Scientist: The target is a CdiI C-terminal domain-containing protein from Streptomyces.

Target sequence: MIDIRVVSTPAPTEAEVGGGAVGRITVRDLEESFPMDLTYWGVKEYQASWVRALRRLERGDGATSCLISSVTNPATSNFVFCWPLYRSADIIYVQSSIIFLEELDQAFVPDEPWRCVGPRSTVDEDGNEISEWQATVDEVREFLHRAPGVGLGER

Starting minibinder sequence: MIIEILLSFLDYLIKQALYLNQAIMLFIKKNLKDEELIKKVKKADKAIAKAYNNYVELKSKVKKIEKQ

Here is the predicted structure of the unmutated complex.
């Protein structure tokens, strides 16, 4: 199963002092909560980004995409936390990454985070293994049928 | 499980360290404009990113052992 959702949002008083939301991602045996900054994107922007990112994996073999876990204003941000996604046949490989915005060849576009995803690698620049989880395209489709703002009745 | 709680807390601390470095970088760029300090913050960011990558692998391996 693959799933990503918001599991708590700050009360209005917490939001006024910079309190964020909490998301949760599931990729088979990966399950973890993650903090979501709300100073730039709200919950709806994150949710829309996740749907767009997962929908890109339906484009075909070799598709790449990216789930943003937390983003602040790109004009003053150094980095973005995300899960790069790589499709090979019907398998979706999921990694966990920090993208440093100054290292990109082009400006970071939050609505199209997949533009900053390079080729899949299983080792980093120091030769260390990169942790990876797997899902299937069918699990992505099941998520897209469940997701808010997706045409669940199409089936 | 105590180890899962410790790993979750470490994950949180690593992410907070990067946000703190972001705030420090903004302060240096706006108020001090000192290139050597900027280089040191960038070096710290990269060291934290390496630690994060190793931590993600550690967390994955610990979770697999607990399932055995």
């Amino acid at each position: 199963m693959i799933d990503i959702r918001v599991v708590s949002t700050p009360a209005p008083t917490e939001a006024e002092v910079g309190g964020g939301a909490v998301g949760r991602i599931t990729v088979r045996d990966l399950e973890e909560s993650f903090p979501m900054d709300l100073t730039y994107w709200g919950v709806k922007e994150y949710q829309a980004s996740w749907v767009r990112a997962l929908r890109r994996l339906e484009r075909g073999d070799g598709a790449t995409s990216c789930l943003i876990s937390s983003v602040t204003n790109p004009a003053t941000s150094n980095f973005v936390f995300c899960w790069p996604l790589y499709r090979s046949a019907d398998i979706i490989y999921v990694q966990s990454s920090i993208i440093f915005l100054e290292e990109l060849d082009q400006a970071f576009v939050p609505d199209e985070p997949w533009r900053c995803v390079g080729p899949r690698s299983t080792v980093d620049e120091d030769g260390n293994e990169i942790s990876e989880w797997q899902a299937t395209v069918d699990e992505v489709r099941e998520f897209l049928h469940r997701a808010p703002g997706v045409g669940l009745g199409e089936r | 499980m105590i180890i899962e709680i410790l790993l979750s807390f470490l994950d949180y601390l690593i992410k907070q360290a990067l946000y703190l470095n972001q705030a420090i970088m903004l302060f240096i760029k706006k108020n001090l404009k000192d290139e050597e300090l900027i280089k040191k913050v960038k070096k710290a960011d990269k060291a934290i990113a390496k630690a994060y990558n190793n931590y993600v692998e550690l967390k994955s391996k610990v979770k697999k052992i607990e399932k055995q």

All structures and binding outcomes here are predicted from modeled complexes, not measured.

Does Gln22Lys, in the binder's first helix, raise, lower or preserve binding?

Colleague: It lowers predicted binding. Gln22 hydrogen-bonds to the target's Thr72 and Asn78 backbone and rests against Ser77 and Phe79. With lysine, no reliable binding arrangement emerges, perhaps because a charge suits this neutral patch poorly.

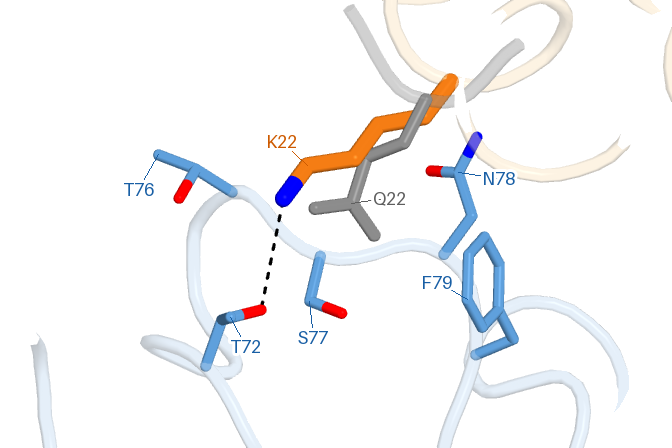
Gln22Lys near target Thr72, Asn78 and Phe79, with the old side chain gray, the new one orange and target residues blue. Only one of the repeated predictions is pictured each time, with dashes for its possible hydrogen bonds; the text follows the consensus of the predictions, so the two can differ.

Scientist: Does Tyr52His, in the second helix, improve or worsen binding?

Colleague: It improves predicted binding and carries forward. Like tyrosine, histidine hydrogen-bonds to target Ser96 and touches Ile98. The smaller ring may let the helix settle closer, since binder Ala49 now reaches Ile98 too, though Gln22 loses its bond to target Thr72.

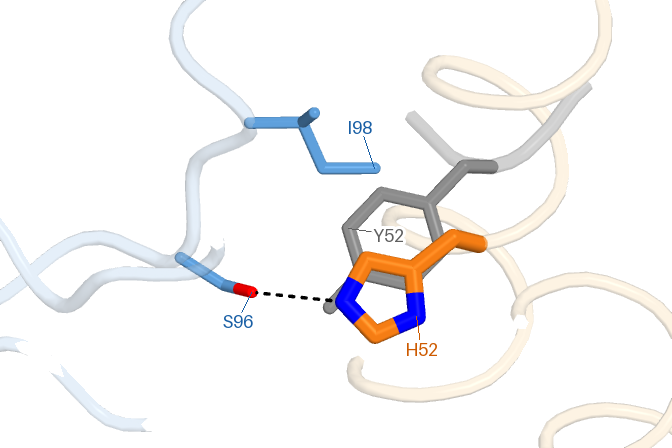
Tyr52His beside target Ser96 and Ile98.

Scientist: Do Asn53Leu, Lys64Thr and Lys67Arg give better affinity than the best design so far?

Colleague: No, poorer predicted affinity. All three second-helix positions only graze the target beforehand. Leu53 now meets target Ser96, Arg67 forms a salt bridge with Glu31, and Thr64 stays peripheral. Binder Leu18 loses target Ile98, which may offset those gains.

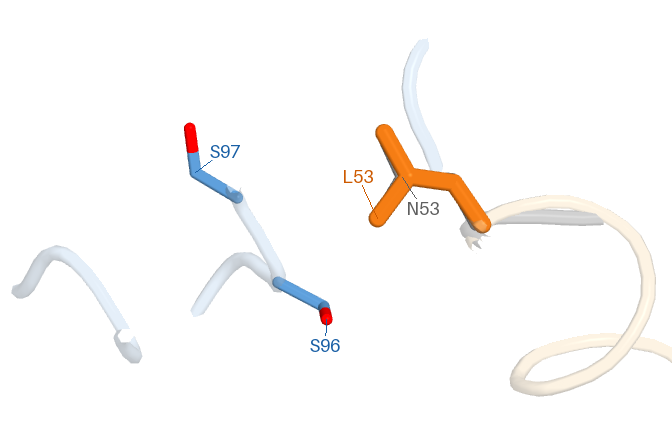
Asn53Leu beside target Ser96 and Ser97.

Scientist: Which way does binding move with Met25Arg?

Colleague: Neither way in the predictions, so methionine stays. Met25, in the first helix, brushes target Asn78, whereas arginine pairs with Glu102. An exposed salt bridge may only repay the cost of shedding water.

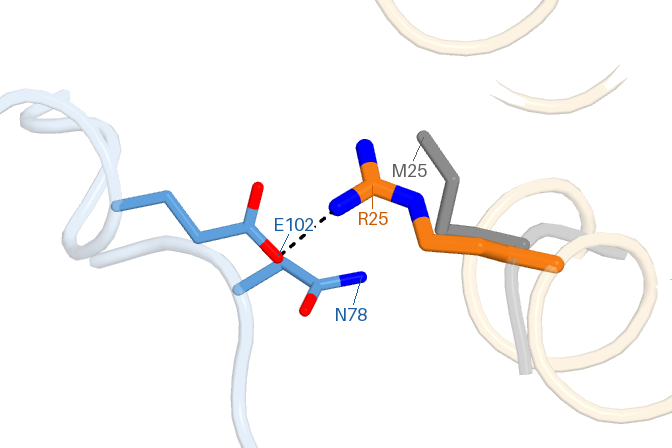
Met25Arg near target Asn78 and Glu102.

Scientist: Does Leu18Glu tend to improve or spoil binding?

Colleague: It spoils predicted binding badly, leaving no dependable complex. Leu18 reaches from the first helix into the target's hydrophobic cluster of Phe79, Phe81, Ile98 and Phe100. Burying a carboxylate there is probably very costly.

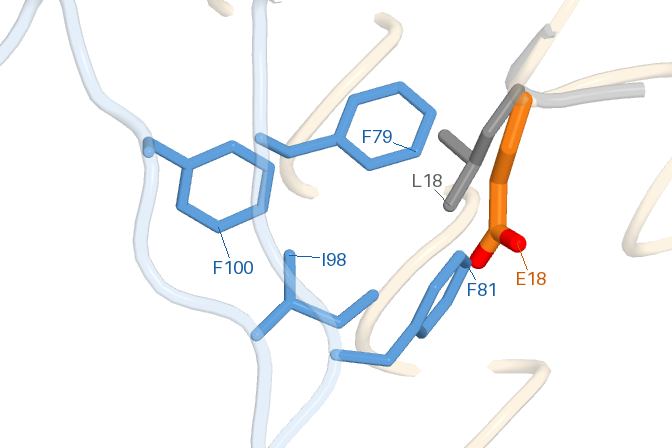
Leu18Glu at target Phe79, Phe81, Ile98 and Phe100.

Scientist: Do Gln22Tyr, Lys42Tyr and Ala49Leu together raise, lower or preserve binding?

Colleague: They raise predicted binding, and all carry forward. Tyr22 lies along the target's Thr76–Asn78 loop, giving up glutamine's backbone hydrogen bond. In the second helix, position 42 trades a salt bridge with target Glu102 for contact with Glu103. Leu49 keeps alanine's contacts with target Ile98 and Phe100 and adds Ser97. Fuller surface coverage may help, but no swap is isolated.

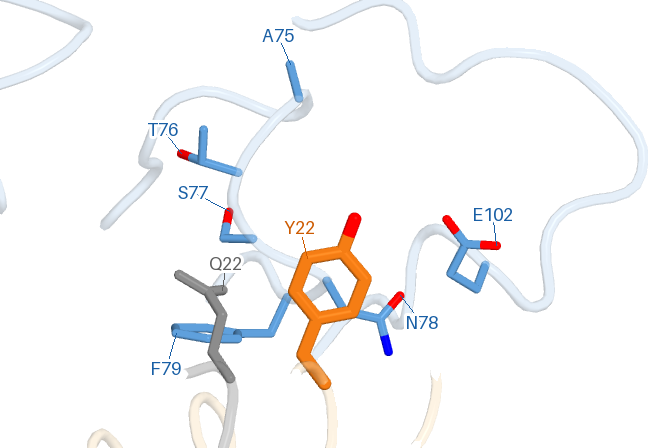
Gln22Tyr beside target Thr76, Ser77 and Asn78.

Scientist: Do Lys15Val, Lys29Arg and Tyr42His improve or worsen binding?

Colleague: They greatly worsen predicted binding, and the binder docks differently. Position 15 loses its salt bridge to target Asp37 and its contact with Phe79. Position 29 leaves target Glu102 for Glu32, Ser131 and Trp133, while position 42 leaves Glu103 for Glu32. The two first-helix lysines may help orient the binder, though any swap could be responsible.

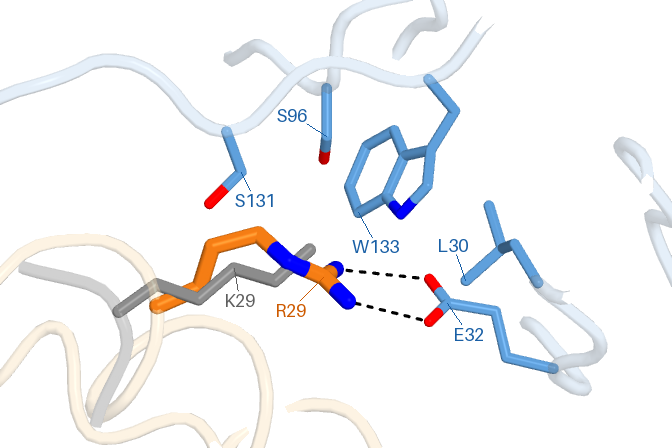
Lys29Arg near target Glu32, Ser131 and Trp133, with the old binder laid onto the new pose.

Scientist: Does Lys33Gly beat the best design so far on affinity?

Colleague: No, predicted affinity is far poorer, with no trustworthy docking. Lys33 sits in the loop between the binder's helices and has no lasting target contact, so contacts don't explain this. Glycine may loosen the turn that aligns the helices.

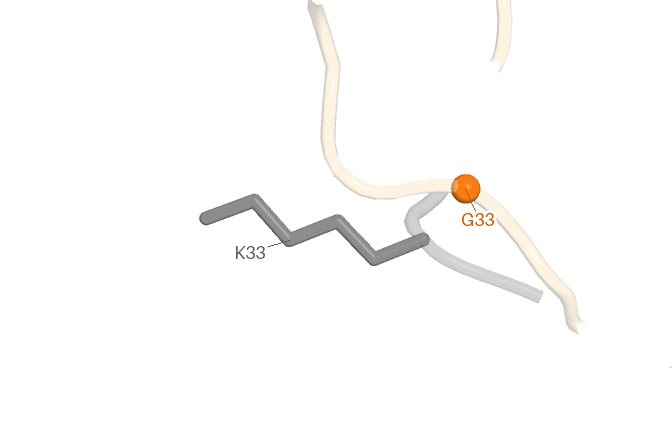
Lys33Gly laid onto the earlier design's pose, with no target residue close enough to draw.

Scientist: Which way does binding move with Leu18Phe, Tyr22Asp and Leu49Ala?

Colleague: Sharply downward in the predictions, and the binder shifts. Phe18 keeps leucine's aromatic partners and adds target Ile98. Asp22 loses target Thr76 but hydrogen-bonds to Ser77 and the Asn78 backbone. Ala49 retains only target Phe100, losing Ser97 and Ile98. Redistributed bulk or the new charge could be the cause.

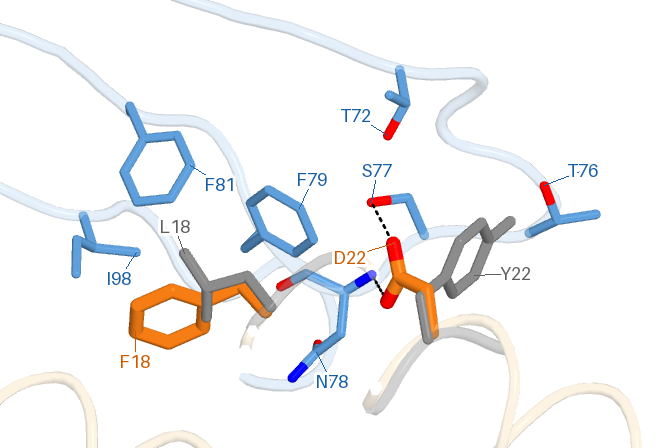
Tyr22Asp and Leu18Phe near target Ser77, Asn78, Phe79 and Phe81, with the old binder laid onto the new pose.

Scientist: Do Tyr42His, Asp45Glu and Glu57Asn tend to improve or spoil binding?

Colleague: They spoil it considerably, by prediction. His42 loses target Glu103 and only skims Glu102. Glu45 keeps target Phe100 and gains a hydrogen bond to Asn78, but now nears Glu102 as well as Glu103. Asn57 keeps a bond to target Ser131 and adds backbone bonds. Charge repulsion and lost ring contact may outweigh the new bonds.

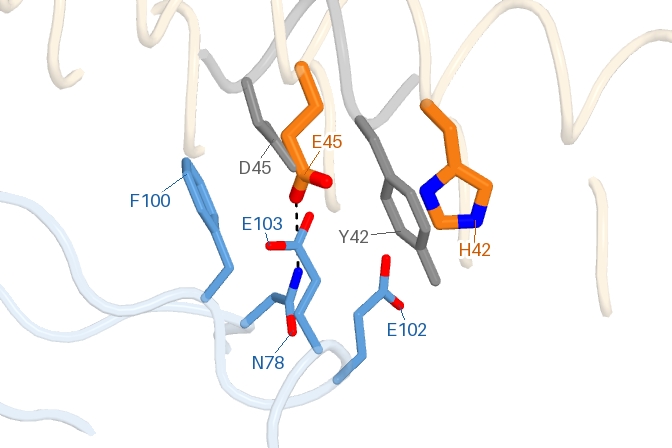
Asp45Glu and Tyr42His near target Asn78, Phe100, Glu102 and Glu103.

Scientist: Do Leu49Val, Lys50Asn and Lys63Arg raise, lower or preserve binding?

Colleague: They lower predicted binding. Val49 touches the same target residues as leucine. Asn50 hydrogen-bonds to target Asp124 and Arg63 pairs with Glu32, where both lysines made only glancing contact. Binder Lys15 loses its salt bridge to target Asp37, and valine favors helices less than leucine does, but the cause is unclear.

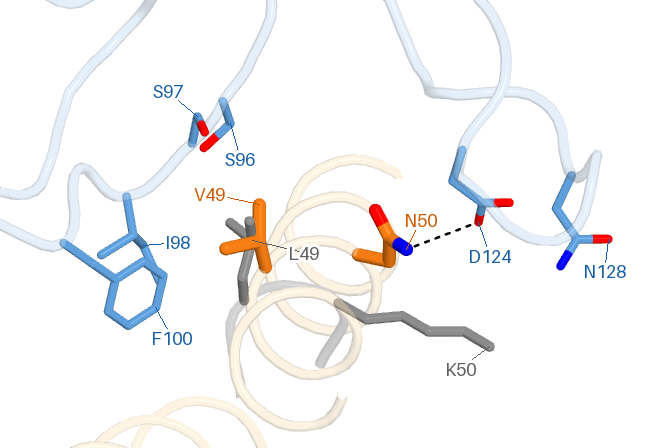
Leu49Val and Lys50Asn near target Ile98, Phe100 and Asp124.

Scientist: Do Tyr12Phe, Glu57Ala and Ser60Lys improve or worsen binding?

Colleague: They improve predicted binding, and all carry forward. Position 12 has no sustained target contact either way. Ala57 gives up a hydrogen bond to target Ser131 but removes an acid from beside an acidic surface. Where serine made little contact, Lys60 lies against target Trp133 and hydrogen-bonds to the Glu132 backbone. Both reach and charge plausibly help.

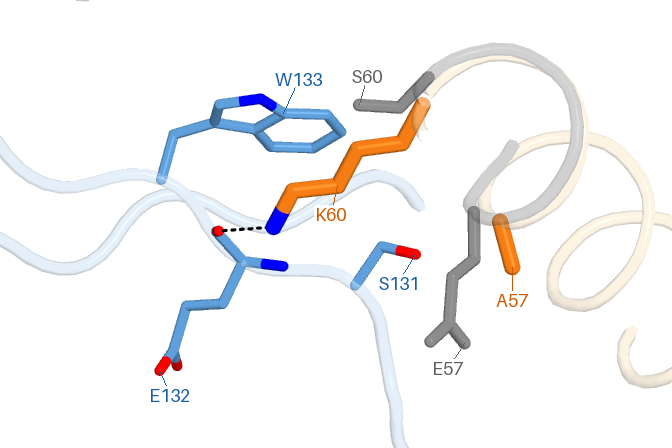
Ser60Lys and Glu57Ala near target Ser131, Glu132 and Trp133, with the old binder laid onto the new pose.

Scientist: Does Ala57Ser give better affinity than the best design so far?

Colleague: No, about equal predicted affinity, so alanine stays. Both small side chains just brush target Ser131, and the hydroxyl finds no steady partner.

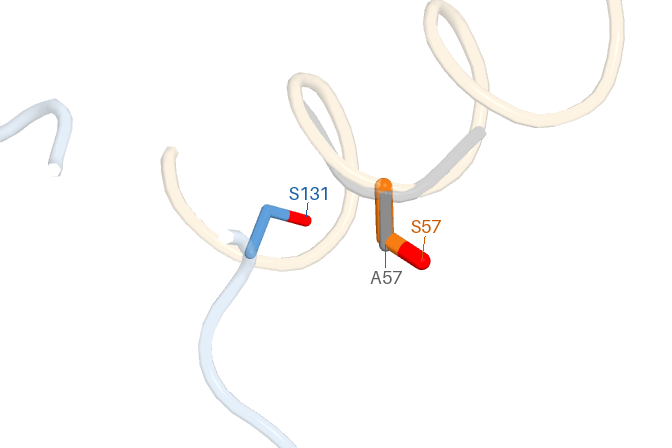
Ala57Ser beside target Ser131.

Scientist: Which way does binding move with Tyr22Gln, Tyr42Lys and Lys46Arg?

Colleague: No clear change is predicted, so none is kept. Gln22 loses target Thr76 but regains Phe79 and the Asn78 backbone bond. Lys42 moves from target Glu103 to bond with the Glu102 backbone, while Arg46 loses lysine's salt bridge to Glu125. The tyrosines look replaceable, hinting that Leu49 mattered in their earlier joint gain.

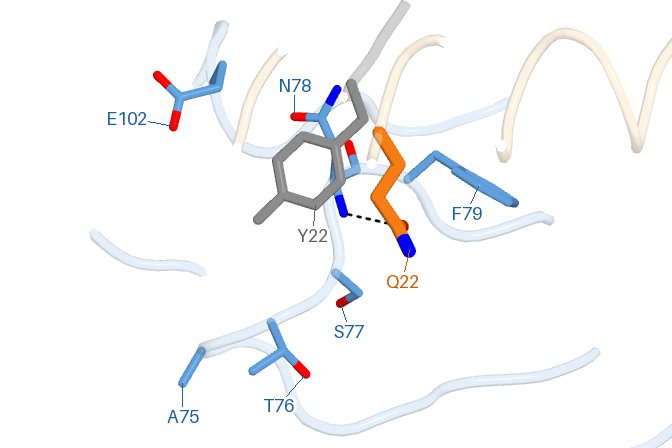
Tyr22Gln beside target Thr76, Ser77, Asn78 and Phe79.

Scientist: Does Val56Met tend to improve or spoil binding?

Colleague: It tends to spoil predicted binding. Val56, in the second helix, nestles against target Ser96 and Trp133. Methionine keeps Ser96 but trades Trp133 for Trp83, suggesting that compact valine fits this spot better.

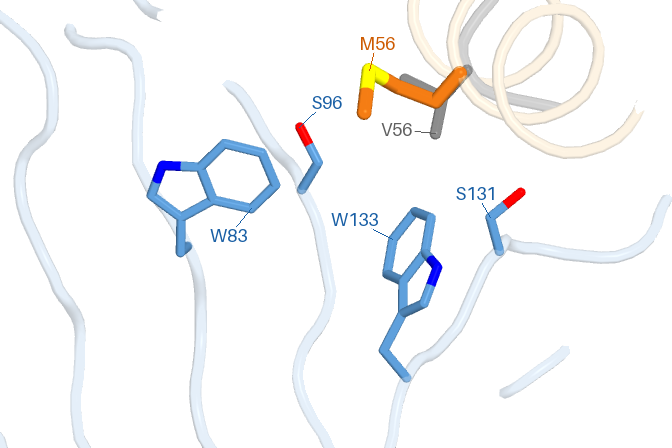
Val56Met among target Trp83, Ser96 and Trp133.

Scientist: Do Asp45Asn, Leu49Ile and Ala57Gly raise, lower or preserve binding?

Colleague: They lower predicted binding steeply. Asn45 escapes the repulsion from target Glu103 and adds Phe79 to its Phe100 contact. Ile49 keeps target Ile98 and Phe100, and Gly57 makes a backbone bond to Ser131. These contacts don't explain the drop, but the swaps, especially glycine, could weaken the second helix.

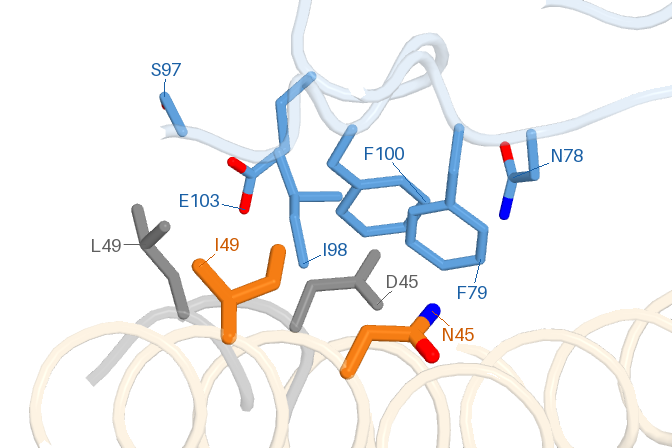
Asp45Asn and Leu49Ile near target Phe79, Ile98, Phe100 and Glu103.

Scientist: Do Tyr42Phe, Lys46Arg and Lys60Gly improve or worsen binding?

Colleague: They worsen predicted binding. Phe42 still touches target Glu103, while position 46 switches its salt bridge from Glu125 to Glu103 and meets Phe100. Gly60 loses both target Trp133 and the Glu132 backbone bond. That loss is a plausible cause, though it isn't isolated.

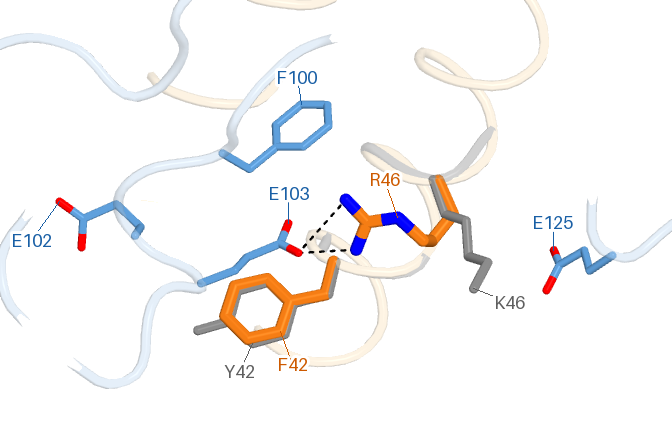
Tyr42Phe and Lys46Arg near target Phe100, Glu103 and Glu125.

Scientist: Do Lys50Glu, Val56Ala and Ala57Gly beat the best design so far on affinity?

Colleague: No, predicted affinity is far poorer, and no convincing complex forms. Lys50 makes salt bridges with target Glu125 and Asp126, which glutamate would probably repel. Ala56 offers less surface to target Ser96 and Trp133, and Gly57 may loosen the helix. Their separate effects are unknown.

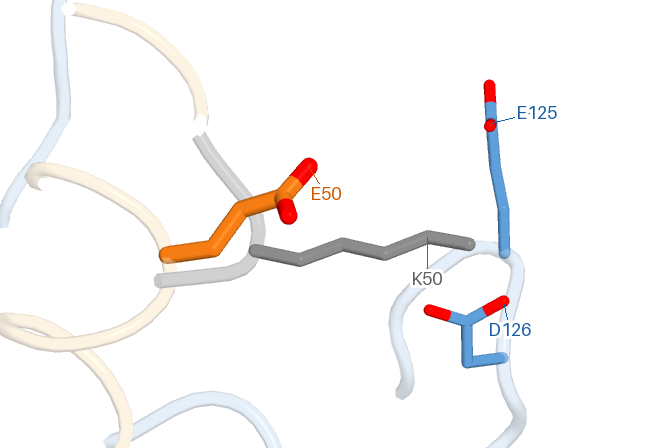
Lys50Glu beside target Glu125 and Asp126.

Scientist: Which design is best overall?

Colleague: The one carrying Tyr12Phe, Gln22Tyr, Lys42Tyr, Ala49Leu, Tyr52His, Glu57Ala and Ser60Lys. It is predicted to bind far better than the start, with a confidently modeled interface.

Final sequence: MIIEILLSFLDFLIKQALYLNYAIMLFIKKNLKDEELIKKVYKADKAILKAHNNYVALKKKVKKIEKQ

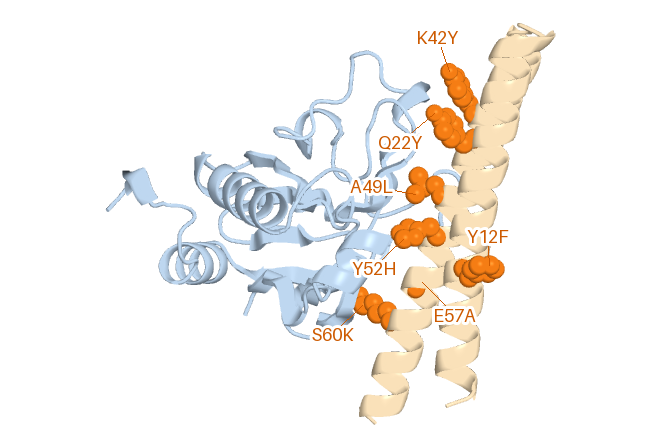
The final complex, with the target pale blue, the binder pale orange and side chains that differ from the start as orange spheres.

Scientist: What does this target want from a binder?

Colleague: The predictions favor a hydrophobic center, with binder Leu18 and Leu49 covering target Phe79, Phe81, Ile98 and Phe100, flanked by binder Lys15 and Tyr19. Beside it, they favor histidine at binder position 52, bonding to target Ser96, and compact valine at 56, against Trp133. Neutral tyrosine or glutamine at binder position 22 suits the target's Thr76–Asn78 loop, and alanine or serine serves at 57.

Around the edge, the favored design uses lysines: binder Lys29 pairs with target Glu102, Lys46 with Glu125, Lys50 with Glu125 and Asp126, and Lys59 with Glu32, while Lys60 lies against Trp133. Extra salt bridges or hydrogen bonds don't guarantee a predicted gain.

The predictions disfavor an acid at binder position 18, lysine at 22, methionine at 56 and glycine at loop position 33. Less certainly, since those swaps come in groups, they argue against glycine in the second helix, shrinking or branching Leu49 near its backbone, and bringing acids closer to the target's acidic rim.